# Designing a minibinder for a YkgJ family protein

A phenylalanine, flanked by glutamates and an aspartate, marks the site studied here on a YkgJ family cysteine cluster protein from Cyanobacteriota.

Target sequence: MATWKCVKQCGACCHLDPEERPDIAEYLTPEELSLYLSMVGEGGWCINYDRLKRECKIYSNRPRFCRVEPEIFLDMYGIEPEEVNDFAIECCEQQISGVYGDRSLEMVRFSREVGDW

Starting binder: QYVKNYRQALRFLRRIMRRFGLSSLEIIKFFPVFFKLKEESKSFDETVLKAIDALTEMIREEARRSGISPEKVEEALRALEEFRREVLREAAR

Predicted structure:
Amino acid sequence: MATWKCVKQCGACCHLDPEERPDIAEYLTPEELSLYLSMVGEGGWCINYDRLKRECKIYSNRPRFCRVEPEIFLDMYGIEPEEVNDFAIECCEQQISGVYGDRSLEMVRFSREVGDW
Amino acid sequence: QYVKNYRQALRFLRRIMRRFGLSSLEIIKFFPVFFKLKEESKSFDETVLKAIDALTEMIREEARRSGISPEKVEEALRALEEFRREVLREAAR
């Protein structure tokens, strides 16, 4: 059984490239959209992402749209609590695939950490 | 190589959706559909065949609504039909 976790030193979720999600405005309040766009830095990387340490500088204070939490996923995506684990795994796989590639070390690490299903 | 697990099957379907032109946020809407099919189905093969059917319908609906080029529609449907044939071929072994 696969169990989602935030894999350390992954960094995929901190790649905020708006061109990959041109419809993001449909999921965010106007205030959240403004914050999201202000966080987009060079190369699509979040300005709060420490690229050397490969971690978010504000992890404990992340905006709602950066957190994996049942109430947030239900509100933003309509995902029921029992689906959050599998949904988060697949969303992360999609993001890692887009940022680093299907054969990347990051994909291998993620798959090993979350397990098989 | 032959697709043998749910993660690999869904990864292949994601590639089809991306080539069809769906955004990352449009693609994730399919994940709950796939999970429900897995829960309701008796086998891996049944899950994947039903997922191919569901995605085929989704593509046809999206093409009608959005005016996506006929070439992209045909390419996506051909890829799905090829995948269906592979699943059926492996199931017959």

That phenylalanine is target Phe87. The binder's second helix lies across it, while its first helix points arginines toward target Glu90, Glu93 and Asp102. All structures and outcomes here are computed, so experiments might tell a different story.

## P32I

Binder Pro32, in helix 2, rests against target Ile79 and Phe87. What does isoleucine do there?

Predicted affinity increases, and this mutant becomes the baseline, the design on which further swaps are made. The pose shifts: Ile32 meets target Tyr77 and Phe87, and binder Arg14 trades target Glu90 for Ser97 and Asp102. Isoleucine probably suits both the helix and the aromatic patch better than proline.

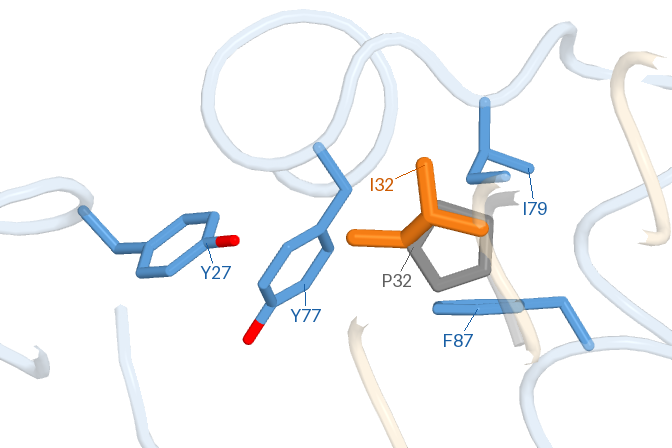
P32I near target Tyr77, Ile79 and Phe87, with the old binder laid onto the new pose, the old side chain gray, the new one orange and target residues blue. The close-ups each come from a single predicted structure, whose polar contacts are dashed; the text follows the consensus of the predictions, so the two can differ.

## R14Y, K36V and E39D

Binder Arg14 forms salt bridges with target Glu93 and Asp102. On helix 2, Lys36 has no steady partner, and Glu39 sits beside the like-charged target Glu82 and Glu83. How does replacing all three fare?

The mutant is expected to be a much weaker binder, and it cannot be placed reliably on the target. Losing the arginine's charge is a plausible cause, though the swaps are not separated.

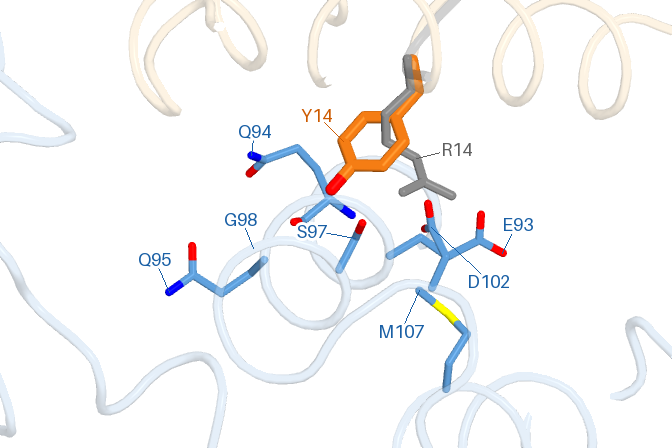
R14Y laid onto the earlier pose, near target Glu93, Ser97 and Asp102.

## I32V

Binder Ile32 touches target Tyr77 and Phe87. Does trimming it by one carbon matter?

Predicted affinity holds steady, and isoleucine stays. Valine reaches both rings, so a smaller branched hydrophobic side chain seems sufficient.

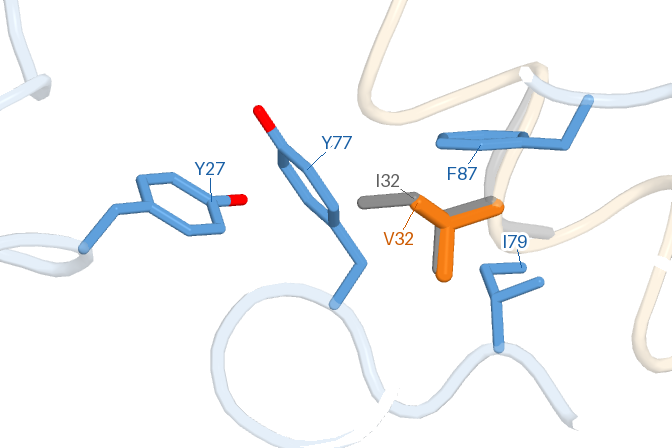
I32V beside target Tyr77 and Phe87.

## R11K and I27S

Binder Arg11 pairs with target Glu93 and Asp116, while Ile27 in helix 2 leans on target Gln94. What follows from lysine and serine?

Predicted affinity decreases. Lys11 keeps only the Asp116 bridge, and Ser27 adds a hydrogen bond to Gln94. The lost salt bridge or the reduced nonpolar surface may outweigh that bond.

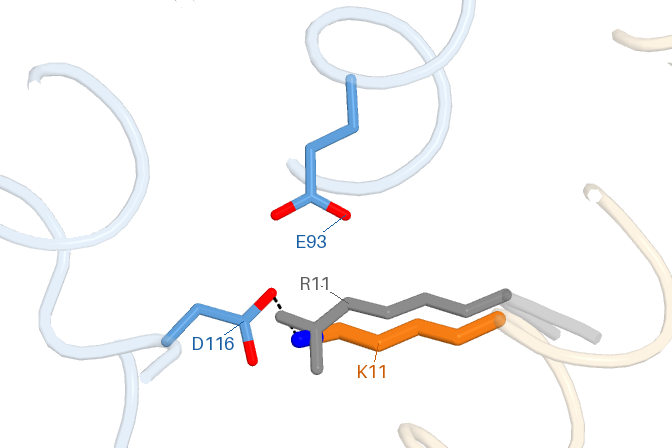
R11K with target Glu93 and Asp116.

## K36E and E39K

Binder Lys36 lacks a steady contact, and Glu39 lies by target Glu82 and Glu83. What if the two exchange charges?

Binding is expected to stay about the same. Glu36 only grazes target Gly78, and Lys39 target Glu80, suggesting that both lie at the rim of the interface.

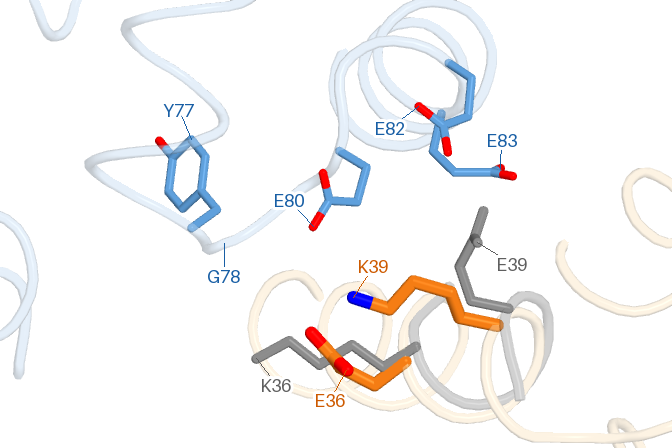
K36E and E39K near target Gly78, Glu80, Glu82 and Glu83.

## L25T, F31Y and F83L

Binder Leu25, early in helix 2, contacts target Glu20, Arg21, Asp23 and Tyr27. Binder Phe31 covers target Phe87, Glu90, Cys91 and Gln94, while Phe83 in helix 4 has no regular target partner. What do these swaps bring?

This mutant is expected to be a stronger binder, and all three carry forward. Thr25 lies against target Arg21, Asp23 and Ile24, Tyr31 keeps the same neighbours, and Leu83 stays off the interface. Hydroxyl groups may suit these partly polar surroundings, but no single swap can take the credit.

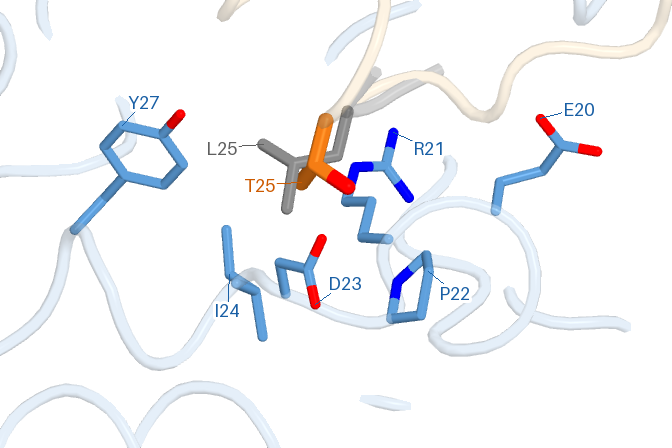
L25T among target Arg21, Asp23, Ile24 and Tyr27.

## S23L and S24H

Binder Ser23, in the loop before helix 2, touches target Pro22. Its neighbour Ser24 hydrogen-bonds to target Gln94 and the Glu20 backbone. How do larger side chains fare?

Predicted affinity increases, and both join the baseline. Leu23 spans target Glu20 and Pro22. His24 retains the serine's hydrogen bonds, adds one to target Gln95 and reaches target Arg21. Together they probably fill space that the serines leave open.

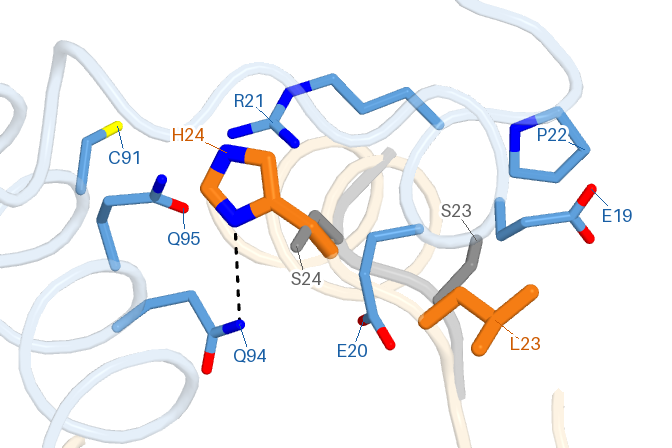
S23L and S24H with target Glu20, Pro22, Gln94 and Gln95.

## Q1L, F20A and E39K

Binder Gln1 and Phe20 make no lasting target contact, while Glu39 faces target Glu82 and Glu83. What happens when all three change?

The mutant is expected to bind about as well as the baseline. Lys39 forms a salt bridge with Glu82, but binder Thr25 loses a hydrogen bond to target Asp23. A bridge at the rim may be worth little because water competes for the charges.

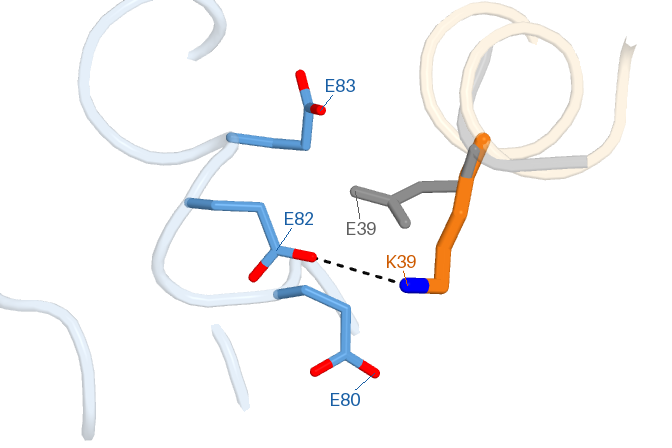
E39K beside target Glu80, Glu82 and Glu83.

## L13T, F20A and T56E

Binder Leu13 and Phe20 in helix 1, and Thr56 in helix 3, lie outside the interface. Do swaps here register?

Predicted affinity is essentially unchanged. None of the replacements engages the target, which likely explains why.

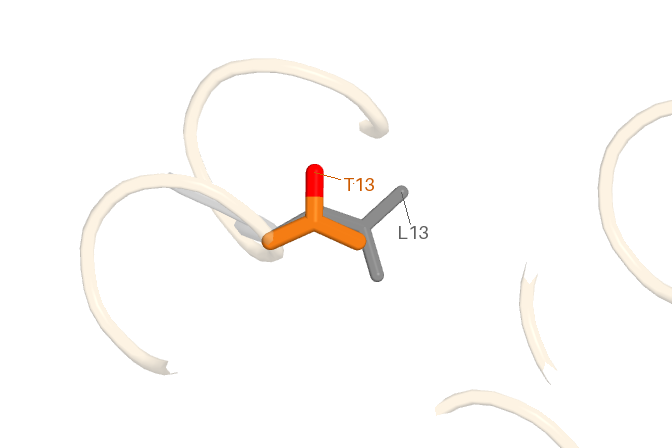
L13T, with no target residue close enough to draw.

## F12Y, L13T and R15Q

Binder Phe12, Leu13 and Arg15, all in helix 1, have no steady target partners in the baseline. What does changing them do?

Little changes in predicted binding. The new residues also stay clear, and binder Arg11 loses its bridge to target Glu93, so that bridge alone appears dispensable.

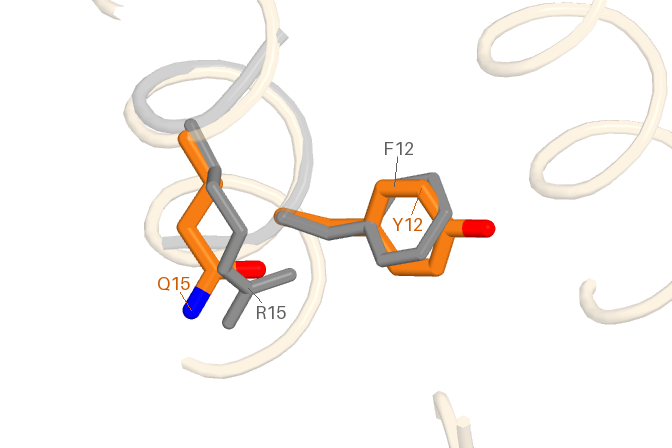
R15Q and F12Y, with no target residue in drawing range.

## R7Y, R14E and T25V

Binder Arg7 pairs with target Glu90, Glu93 and Asp116, and binder Arg14 with target Glu93 and Asp102. Binder Thr25 hydrogen-bonds to target Asp23 and the Glu20 backbone. How does this combination fare?

Predicted affinity decreases sharply, and no trustworthy bound arrangement emerges. Removing two positive charges and adding a negative one probably sets helix 1 against the acidic surface, although losing the threonine hydroxyl may contribute.

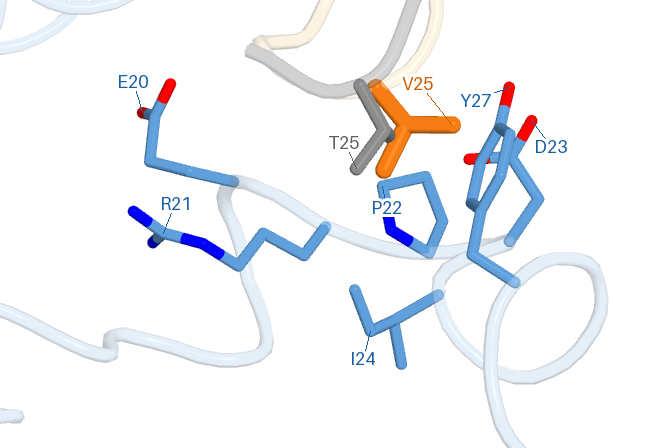
T25V laid onto the earlier pose, near target Glu20, Arg21 and Asp23.

## L23M, K29E and F35I

Binder Leu23 touches target Glu20 and Pro22. In helix 2, Lys29 bridges to target Asp23 and Glu26, and binder Phe35 lies across target Glu83, Asp86, Phe87 and Glu90. What comes of swapping them?

A much weaker binder is expected. Met23 keeps the same partners, but Glu29 exchanges the salt bridges for a hydrogen bond to target Tyr27, and Ile35 gains target Ile79 while leaving Asp86 and Glu90. Charge reversal and loss of the broad ring are both plausible causes.

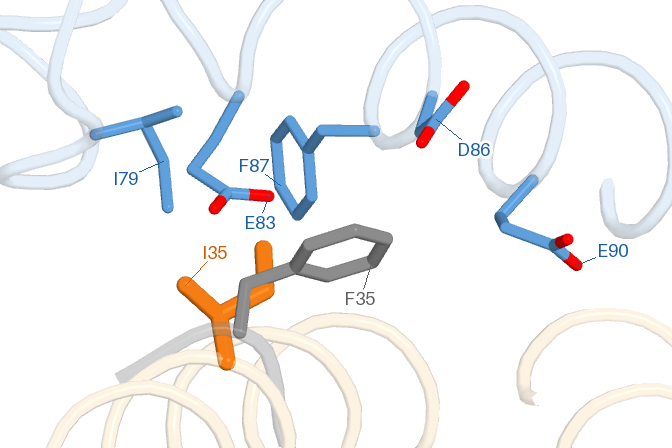
F35I with target Ile79, Asp86, Phe87 and Glu90.

## K4R and K50R

Neither binder Lys4, near the N-terminus, nor Lys50, in helix 3, holds onto the target. Does arginine make a difference?

Predicted affinity stays level, presumably because the charges are preserved and neither arginine finds a target partner.

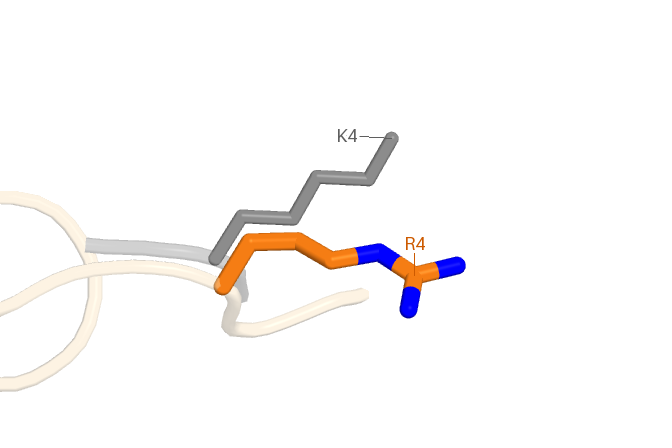
K4R, with no target residue near enough to show.

## E39K and S66R

Binder Glu39 neighbours target Glu82 and Glu83, while Ser66 in helix 3 is off the interface. What does extra positive charge do?

The expected strength of binding hardly moves. Lys39 again pairs with Glu82, and Arg66 finds no partner. Simply making the binder more positive seems insufficient.

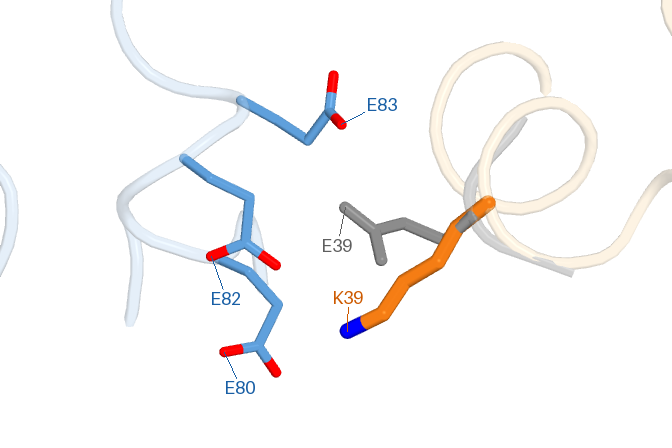
E39K near target Glu80, Glu82 and Glu83.

## L10A, I32H and E39Q

Binder Leu10 touches target Glu90, binder Ile32 nestles among target Tyr27, Tyr77 and Phe87, and binder Glu39 abuts target Glu83. How do alanine, histidine and glutamine compare?

Predicted affinity decreases greatly. Ala10 still meets Glu90, but His32 only skims target Tyr77, Gly78, Ile79 and Phe87, and Gln39 brushes target Glu82. A polar ring probably fits the hydrophobic patch poorly, though its effect is not isolated.

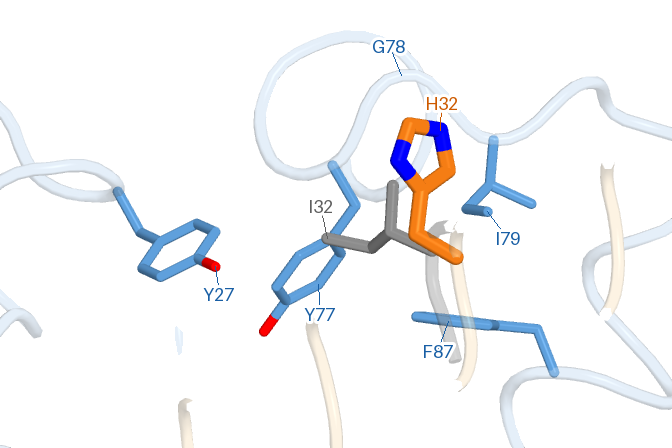
I32H among target Tyr27, Tyr77, Ile79 and Phe87.

## R15Q and I16T

Binder Arg15 and Ile16, in helix 1, make no persistent target contact. What about glutamine and threonine?

The mutant is predicted to roughly match the baseline. Gln15 just reaches target Asp102, and binder Arg11 again lets go of target Glu93. Both swapped positions appear peripheral.

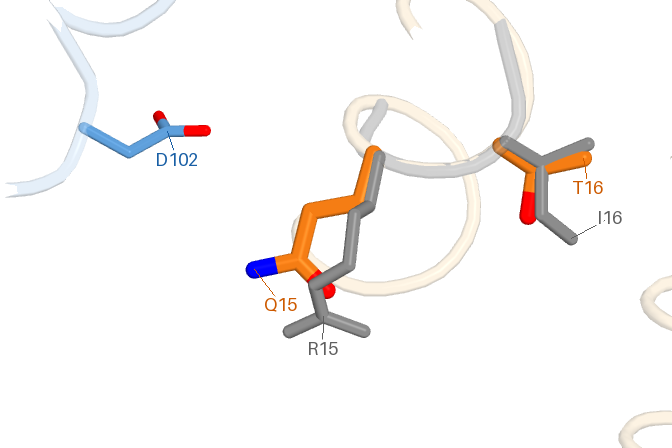
R15Q and I16T with target Asp102.

## R18Y, L23D and I32V

Binder Arg18, in helix 1, hydrogen-bonds to target Ser97. Binder Leu23 covers target Glu20 and Pro22, and binder Ile32 occupies the aromatic patch. Where do these swaps lead?

This mutant is expected to be a far weaker binder. Tyr18 gains hydrogen bonds to target Gln94 and Gly98, but Asp23 no longer touches target Glu20, and binder Thr25 loses its backbone bond to that residue. Since I32V alone is neutral on an earlier baseline, suspicion falls on the lost arginine and the added acid beside an acidic stretch.

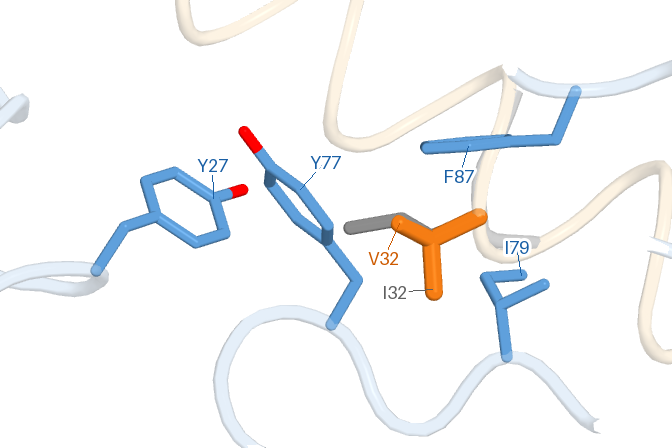
I32V near target Tyr27, Tyr77 and Phe87.

## L88E

Binder Leu88, in helix 4, has no stable contact with the target. Does an acid here matter?

Predicted affinity remains about the same, probably because Glu88 also sits outside the interface.

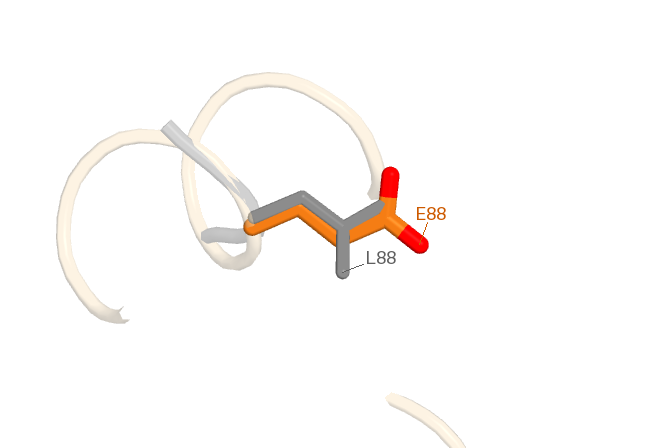
L88E, with no target residue close enough to appear.

## What this target wants

The best design carries S23L, S24H, L25T, F31Y, P32I and F83L, and is expected to be a much stronger binder than the start.

Final binder: QYVKNYRQALRFLRRIMRRFGLLHTEIIKFYIVFFKLKEESKSFDETVLKAIDALTEMIREEARRSGISPEKVEEALRALEELRREVLREAAR

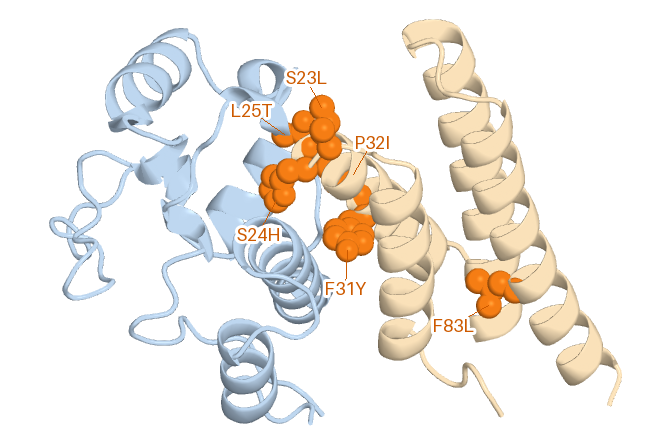
The final complex, with the target pale blue, the binder pale orange and side chains that differ from the start as orange spheres.

The predictions favor a hydrophobic face on helix 2 over target Phe87, with aromatic rings at binder positions 31 and 35 and isoleucine or valine at 32. Near target Glu20, they favor binder Leu23, His24 and Thr25, which combine close packing with hydrogen bonds. They also favor positive charge where it meets the target's acids directly, through binder Arg7, Arg11, Arg14 and Lys29, with binder Arg18 bonding to target Ser97. Most of these preferences are inferred from grouped swaps.

The same predictions argue against acids at binder positions 14, 23 and 29, proline or histidine at 32, and giving up Arg14 or the ring at 35. Lysine at position 39 and the swaps tried solely outside the interface bring little predicted gain.